The starting design is an antibody Fv modelled against a tail assembly chaperone.

Target sequence: MATTKKSETKKTNSELALEAHDREVKNAKQAKTSEMENMMGKTKEITLCKGTDKEYTVVLQFPGVGRAMEIEDIAANRYNNLALSIFMQECVKDVIVSPKISSVNYWNSHPGLDELTPQVVNFLNKGLAGQL

Starting design: VH: QVQLVQSGAEVKKPGASVKVSCKASGYTFIFYAINWVRQAPGQGLEWMGWINPQFGKTNYAQKVQGRVTMTADTSTSTAYMDLRSLRSDDTAVYYCARIDEGESSEVKVVWGQGTTVTVSS VL: DIVMTQTPLSLSVTPGQPASISCKSSQSLLDSDGDTGLYWYLQKPGQPPQLLIYKASNRASGVPDRFSGSGSGTDFTLKISRVEAEDVGIYYCMQDLHNPPTFGQGTKVEIK

Co-folded model of the target and the binder:
Amino acid sequence: MATTKKSETKKTNSELALEAHDREVKNAKQAKTSEMENMMGKTKEITLCKGTDKEYTVVLQFPGVGRAMEIEDIAANRYNNLALSIFMQECVKDVIVSPKISSVNYWNSHPGLDELTPQVVNFLNKGLAGQL
Amino acid sequence: QVQLVQSGAEVKKPGASVKVSCKASGYTFIFYAINWVRQAPGQGLEWMGWINPQFGKTNYAQKVQGRVTMTADTSTSTAYMDLRSLRSDDTAVYYCARIDEGESSEVKVVWGQGTTVTVSS
Amino acid sequence: DIVMTQTPLSLSVTPGQPASISCKSSQSLLDSDGDTGLYWYLQKPGQPPQLLIYKASNRASGVPDRFSGSGSGTDFTLKISRVEAEDVGIYYCMQDLHNPPTFGQGTKVEIK
């Protein structure tokens, strides 16, 4: 009885092709399973001053990840606190879409800015987290 | 009335982790960053980092970079500082603080009461 | 890192007498807005720090007028015109203009 020495394992061209294909399939599956519903354009309706004679509705729309990140970058002050005026000036451009508001001066004659602002922050954060 | 209330004292062995909480009340939590500062026994104050709860951004002191994670839970208005791989020289009182610049550029600072962390074998 | 150097490190004062604490920074603390990123804190025994002076010379809310801050650039002074028993503790200067924020070593003030 002769003992058989194990040969060094060299992969054939067929084995290399199968491994490359398997990697491509794994990568495609990972890319597909990590996809989420597109957050851009999703909306939220907010009722302000509910139950009063000044009640009104605001509609938010998610401006996309790039724009939301840009807003967050510029709306922090030197103490890293929320720069409220800058934040709302940016949000009226493309986050607060109804009513059509051109500047924060709208709230000189409308109540509820203090009630609205935290909800806009939360809306952007949820959009960035893929949870709208 | 702005308050920061911290979790209680901790005793840990070297190599363990500690998570200190800082519960905020009396203001809108997501508008203000939380800073963490520590003080070893008989020593001065050392800044550790900040987190802004509105955006979850952080900045850590180089000395603790890689060992610290600062988080914020907006649903409970609570900031956390998680320090890992504890060493005896991490023994300190840990403070959270909120800095605000109000109208007319007046600066106000509110500190938590401090959390004593003791790391001993 | 910006080094903040306090002198003296310890001060023993007769009640009712003045006290003066120096703080020197390794770089200018003047920002582009003309404000100075220099702060003074008092840490009383067993307490967290409390803000006394912001932007070099402004008293924080509730701080008695016997406390005053002065200086510019790299040289700063905290003065207590008449030291009282409640002023005992460790005084820190701090800068927040340059990252990271840094503190002086502290000056312990005691009553004789």
């Amino acid at each position: 009885m002769a003992t058989t020495k194990k040969s060094e394992t060299k992969k054939t061209n067929s084995e290399l092709a199968l491994e490359a294909h398997d990697r491509e399939v794994k990568n495609a599956k990972q890319a597909k399973t990590s996809e989420m519903e597109n957050m851009m354009g999703k909306t939220k309706e907010i009722t302000l001053c509910k139950g009063t004679d000044k009640e009104y509705t605001v509609v938010l729309q998610f401006p996309g990840v790039g724009r939301a990140m840009e807003i967050e970058d510029i709306a922090a002050n030197r103490y890293n606190n929320l720069a409220l005026s800058i934040f709302m000036q940016e949000c009226v451009k493309d986050v607060i879409v109804s009513p059509k508001i051109s500047s924060v001066n709208y709230w000189n004659s409308h109540p509820g800015l203090d009630e609205l602002t935290p909800q806009v922050v939360n809306f952007l954060n949820k959009g960035l987290a893929g949870q709208l | 009335q702005v308050q920061l209330v911290q979790s209680g004292a901790e005793v840990k062995k070297p190599g363990a982790s500690v998570k200190v909480s800082c519960k905020a009340s009396g203001y809108t939590f997501i508008f203000y960053a939380i800073n963490w500062v520590r003080q070893a026994p008989g020593q001065g104050l050392e800044w550790m980092g900040w987190i802004n709860p509105q955006f979850g951004k952080t900045n850590y002191a180089q000395k603790v970079q890689g060992r610290v994670t600062m988080t914020a839970d907006t649903s409970t208005s609570t900031a956390y500082m998680d320090l890992r791989s504890l060493r005896s020289d991490d023994t300190a009182v840990y403070y959270c603080a909120r800095i605000d610049e109000g109208e007319s550029s007046e600066v106000k600072v509110v500190w938590g009461q401090g959390t004593t962390v003791t790391v001993s074998s | 890192d910006i080094v903040m150097t306090q002198t003296p490190l310890s001060l023993s004062v007769t009640p009712g007498q003045p006290a003066s604490i120096s703080c020197k920074s390794s770089q200018s603390l003047l920002d582009s807005d003309g404000d100075t990123g220099l702060y003074w804190y008092l840490q009383k025994p067993g307490q967290p720090p409390q803000l006394l002076i912001y932007k070099a010379s402004n008293r924080a809310s509730g701080v008695p007028d016997r406390f005053s801050g002065s200086g510019s650039g790299t040289d700063f002074t905290l003065k207590i015109s008449r030291v009282e028993a409640e002023d005992v503790g460790i005084y820190y200067c701090m800068q927040d203009l340059h990252n990271p924020p840094t503190f002086g070593q502290g000056t312990k003030v005691e009553i004789k």

All structures and binding outcomes here come from computation, not measurement. Residues are numbered sequentially along each chain.

The antibody grips a target loop: light Asp31 and Asp35 and heavy Glu101 form salt bridges with target Arg78, while heavy Ile99, Trp50 and Tyr32 meet target Tyr79, Asn80 and Asn81, respectively. On the neighbouring helices, heavy Ile30 and Phe31 cover a largely nonpolar patch, and heavy Phe55 and Lys57 face target Glu72 and Asp73.

## Trial 1

What happens with histidine in place of heavy Phe55 and tyrosine in place of light Asp33?

Result: A large predicted loss. Heavy Phe55 rests against target Glu72 and Leu82, whereas light Asp33 only grazes target Arg78. Losing the nonpolar ring may matter, but the variant cannot be placed reliably.

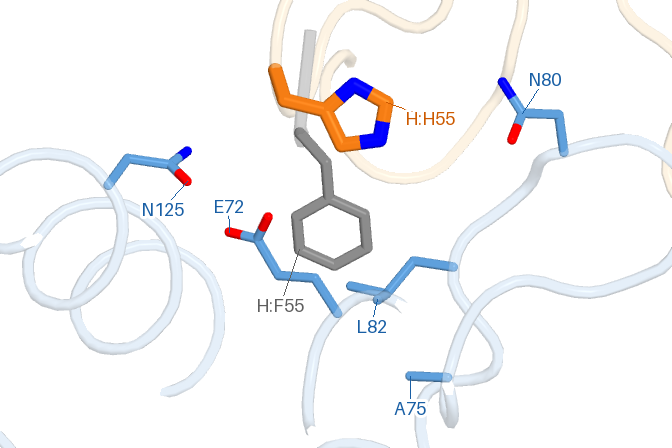
Histidine in place of heavy Phe55 near target Glu72 and Leu82, with the old side chain gray, the new one orange and target residues blue. Here and below, any dashes link polar atoms that lie close in one sampled model; the text goes by what most predictions agree on, which may be fewer bonds.

## Trial 2

How does aspartate in place of heavy Tyr32 fare, alongside glutamate in place of light Asp33?

Result: Computed binding goes down sharply. The mutations remove a ring lying against target Asn81 and lengthen a peripheral acid. Partly burying the new aspartate could be costly, though no dependable pose confirms this.

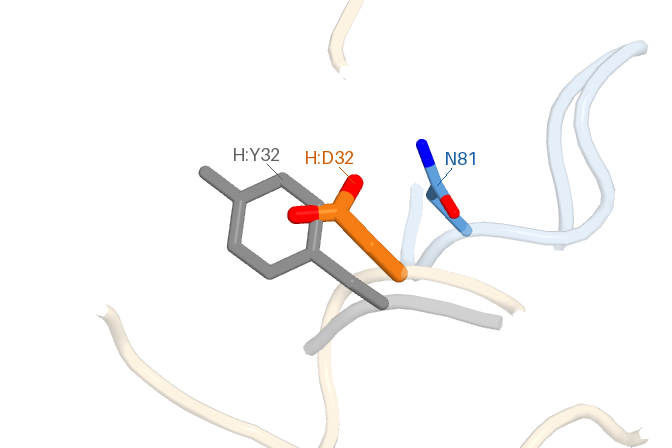
Aspartate in place of heavy Tyr32, overlaid on the earlier pose beside target Asn81.

## Trial 3

What about arginine in place of heavy Phe55 and leucine in place of heavy Ile99?

Result: The calculation strongly disfavors the pair. Heavy position 55 trades a nonpolar ring for a charge, and the side chain against target Tyr79 changes its branching. Either could disturb the fit; the new contacts are uncertain.

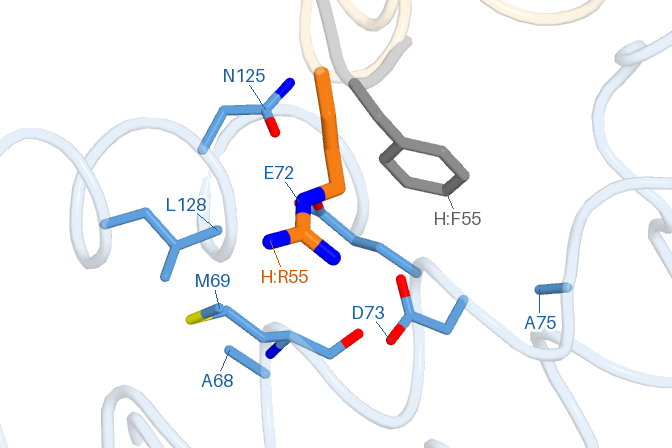
Arginine in place of heavy Phe55, overlaid on the earlier pose near target Glu72 and Asp73.

## Trial 4

What follows from tyrosine in place of heavy Phe31 and arginine in place of heavy Asn52?

Result: A predicted gain, making this the current lead. Heavy Asn52 hardly reaches target Asn80, but arginine hydrogen-bonds to it and forms salt bridges with target Glu72 and Asp73. Heavy Tyr31 keeps the backbone hydrogen bond to target Leu82. The pose shifts, moving heavy Phe55 from target Leu82 to Leu128. Charge pairing is a plausible cause, although neither mutation is tested alone.

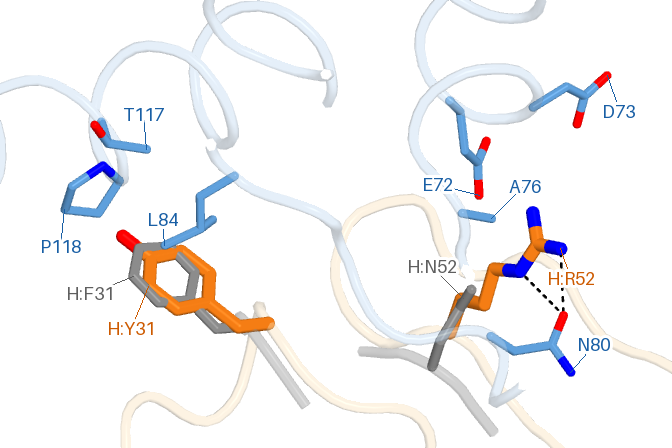
Tyrosine in place of heavy Phe31 and arginine in place of heavy Asn52, with target Glu72, Asp73, Asn80 and Leu84.

## Trial 5

How does the complex respond to phenylalanine in place of heavy Arg52 and glycine in place of light Asp96?

Result: The pair is predicted to destabilize it greatly. Heavy Arg52 pairs with the target's two acids, and light Asp96 with target Arg78. Neither replacement can make a salt bridge, which may explain why no trustworthy pose emerges.

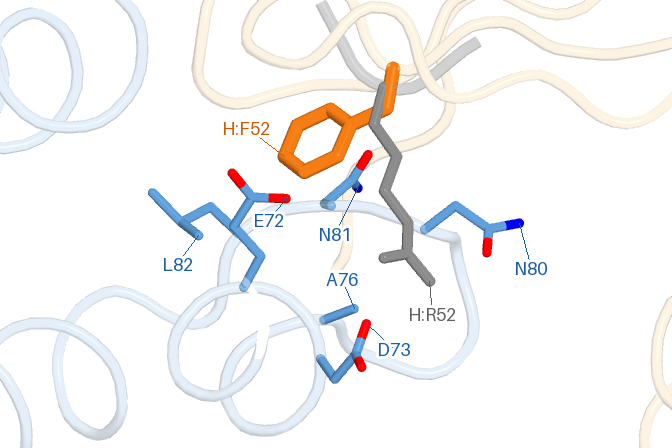
Phenylalanine in place of heavy Arg52, near target Glu72, Asp73 and Asn80.

## Trial 6

What comes of phenylalanine in place of heavy Ile30 and histidine in place of heavy Tyr31?

Result: The variant comes out far behind in the prediction. Heavy Phe30 keeps target Val121 but loses Pro118. Heavy His31 retains its backbone hydrogen bond but gives up packing against target Leu82, Leu84 and Thr117. The shifted pose appears to cover this patch less well.

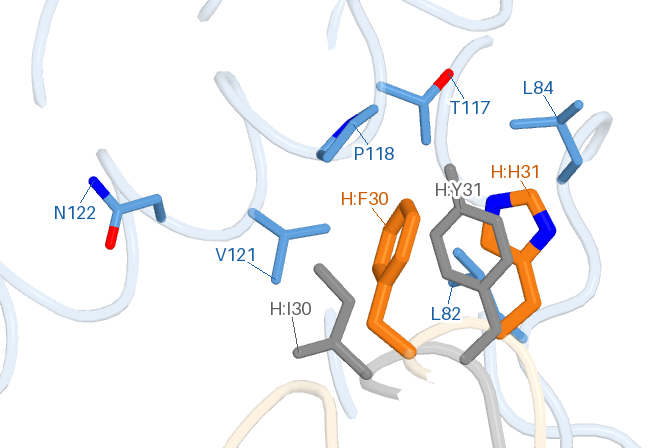
Phenylalanine in place of heavy Ile30 and histidine in place of heavy Tyr31, near target Leu84, Pro118 and Val121.

## Trial 7

What is the effect of serine in place of heavy Gln54 and glutamine in place of light Gly37?

Result: Computed binding goes up, and both mutations join the current lead. Serine preserves a backbone hydrogen bond to target Asn125. Glutamine lies against target Arg78 and hydrogen-bonds to it, where glycine scarcely makes contact. That arginine also gains a bond to the light Asp96 backbone, but loses its salt bridge with light Asp31. A closer fit around it may outweigh that loss.

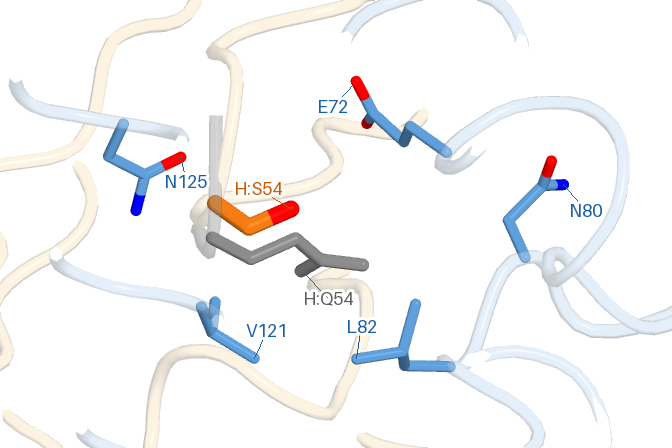
Serine in place of heavy Gln54, near target Glu72 and Asn125.

## Trial 8

How do glutamate in place of heavy Ser54 and lysine in place of heavy Phe55 perform?

Result: They bring a large predicted loss. The glutamate sits near target Glu72, probably repelling it. The lysine forms a salt bridge with target Asp73, but heavy Arg52 loses its own, and the old ring's packing against target Asn125 and Leu128 disappears.

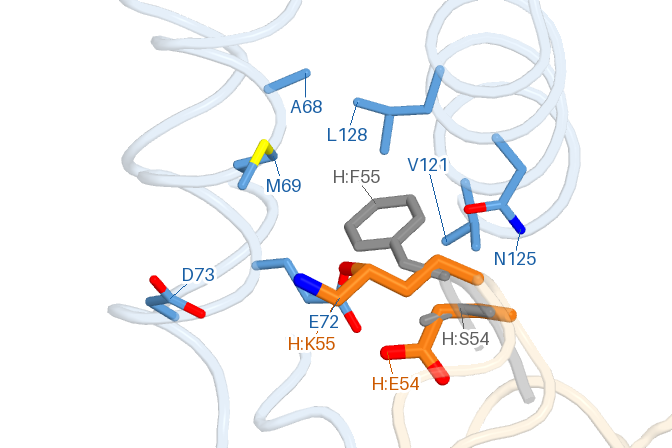
Glutamate in place of heavy Ser54 and lysine in place of heavy Phe55, near target Glu72, Asp73 and Leu128.

## Trial 9

What happens with leucine in place of heavy Tyr32 and histidine in place of heavy Lys57?

Result: The combination is heavily disfavored by the calculation. Leucine still touches target Asn81. Histidine hydrogen-bonds to target Glu72, but target Asp73 loses its salt bridges with both heavy positions 57 and 52. A hydrogen bond seems a poor substitute for those charge pairs.

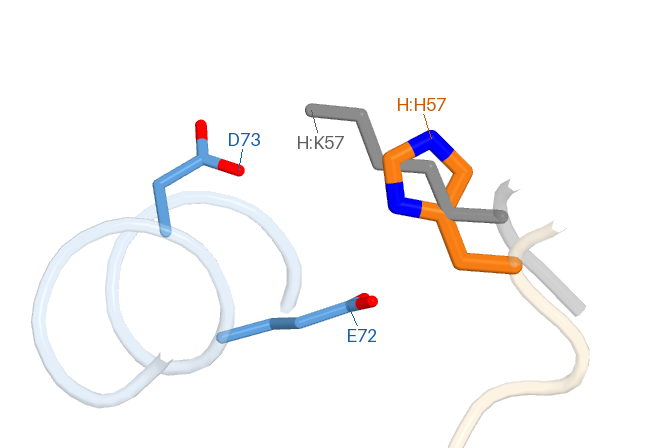
Histidine in place of heavy Lys57, beside target Glu72 and Asp73.

## Trial 10

What about alanine in place of heavy Tyr32 and isoleucine in place of light Asp96?

Result: Computed binding drops steeply. Alanine maintains contact with target Asn81. Isoleucine rests on target Tyr79, abandoning the aspartate's salt bridge and backbone bond to target Arg78, which also loses its bond to light Gln37. The light Asp31 salt bridge returns, apparently without making up the difference.

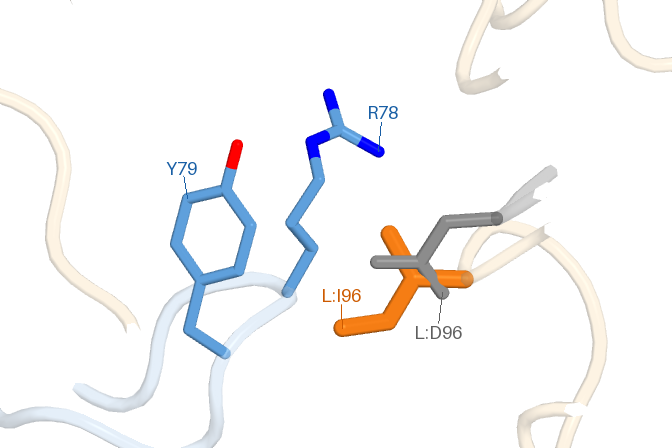
Isoleucine in place of light Asp96, beside target Arg78 and Tyr79.

## Trial 11

Where do asparagine in place of heavy Ser54 and threonine in place of heavy Ile99 leave the design?

Result: About level in the prediction, so the current lead stays. Asparagine only brushes the target, losing the backbone bond to target Asn125. Threonine, branched like isoleucine, preserves both the packing against target Tyr79 and the backbone bond to target Asn81, which may be why it is tolerated.

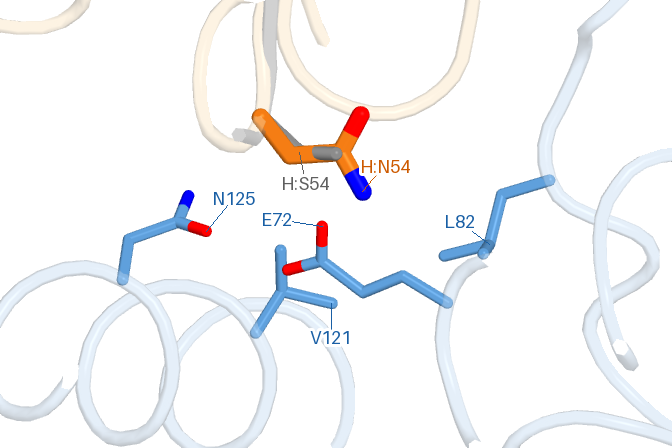
Asparagine in place of heavy Ser54, near target Glu72, Val121 and Asn125.

## Trial 12

What follows from histidine in place of heavy Tyr31 and tryptophan in place of heavy Glu101?

Result: The design falls far behind in the prediction. Heavy Tyr31 covers the nonpolar patch, and heavy Glu101 hydrogen-bonds to target Tyr79; their replacements cannot be located with confidence. Histidine may suit the patch poorly, as trial 6 suggests, but is again not isolated.

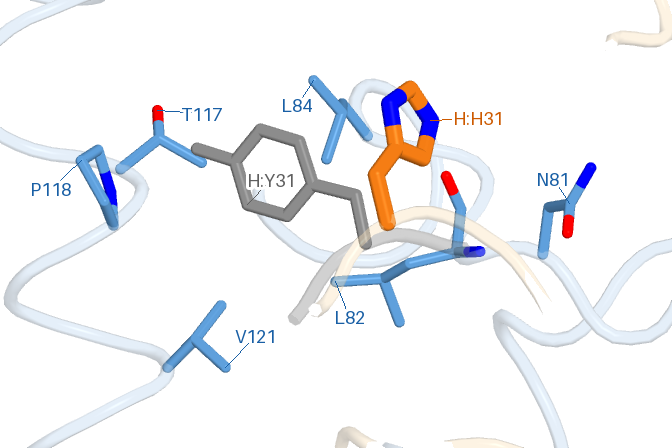
Histidine in place of heavy Tyr31, overlaid on the earlier pose near target Leu82, Leu84 and Pro118.

## Trial 13

How do threonine in place of heavy Pro53 and isoleucine in place of heavy Val109 fare?

Result: The calculation favors the variant, which becomes the current lead. Neither position steadily touches the target before or after, so direct contacts do not explain this. Elsewhere, heavy Arg52 gains a hydrogen bond to target Asn80. Target Tyr79 meets heavy Val107 and switches its hydrogen bond from heavy Glu101 to light Asp96, while light Gln37 releases target Arg78. The antibody loops may be settling differently.

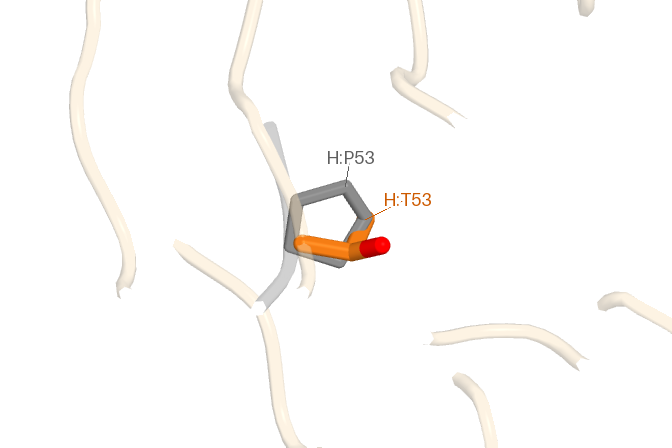
Threonine in place of heavy Pro53, with no target residue near enough to draw.

## Trial 14

What comes of phenylalanine in place of heavy Tyr31 and proline in place of heavy Ile99?

Result: A predicted loss. Both positions keep their contacts, and phenylalanine also reaches target Val121. However, the pose shifts and light Asp96 loses its hydrogen bond to target Tyr79. Proline's constraint on the backbone could contribute.

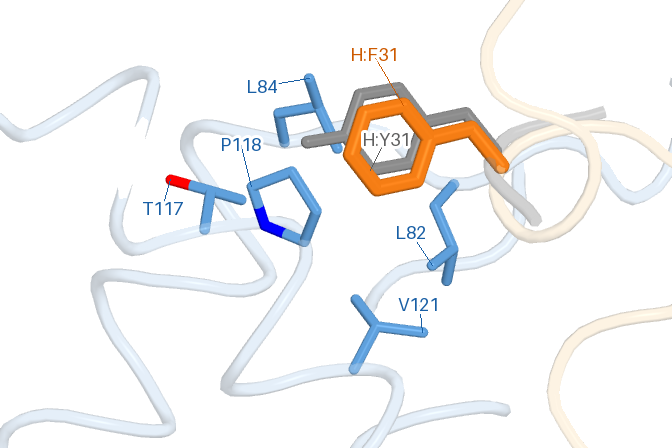
Phenylalanine in place of heavy Tyr31, near target Leu84, Pro118 and Val121.

## The final design

The trial 13 design is the overall best, far ahead of the start in the prediction. It carries the new residues heavy Tyr31, Arg52, Thr53, Ser54 and Ile109, and light Gln37.

Final sequence: VH: QVQLVQSGAEVKKPGASVKVSCKASGYTFIYYAINWVRQAPGQGLEWMGWIRTSFGKTNYAQKVQGRVTMTADTSTSTAYMDLRSLRSDDTAVYYCARIDEGESSEVKIVWGQGTTVTVSS VL: DIVMTQTPLSLSVTPGQPASISCKSSQSLLDSDGDTQLYWYLQKPGQPPQLLIYKASNRASGVPDRFSGSGSGTDFTLKISRVEAEDVGIYYCMQDLHNPPTFGQGTKVEIK

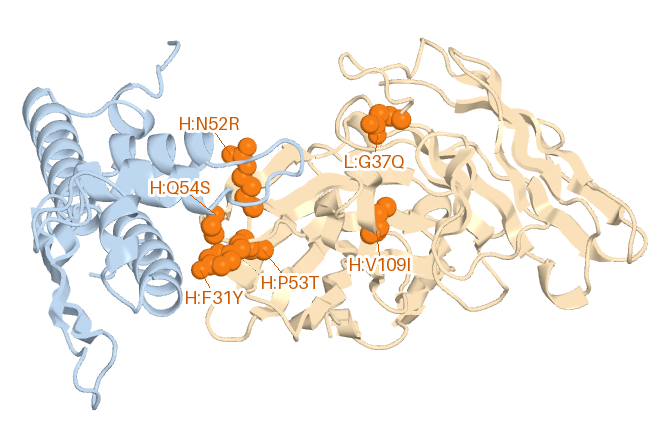
The final complex, with the target pale blue, the binder pale orange and side chains that differ from the start as orange spheres.

## What this target wants

The predictions favor positive side chains at heavy 52 and 57, facing target Glu72 and Asp73, and aspartate at light 96 to hold target Arg78 and Tyr79. They also favor broad packing against the helices: isoleucine at heavy 30, tyrosine at heavy 31 and phenylalanine at heavy 55. Tyrosine at heavy 32, a small neutral polar residue at heavy 54, and isoleucine or threonine at heavy 99 fit as well.

Because mutations come in pairs, these preferences are inferences. The calculations argue against removing the salt bridges at heavy 52 and 57 or light 96, placing an acid beside target Glu72, or exchanging the rings at heavy 31 and 55 for histidine or, at 55, a positive side chain.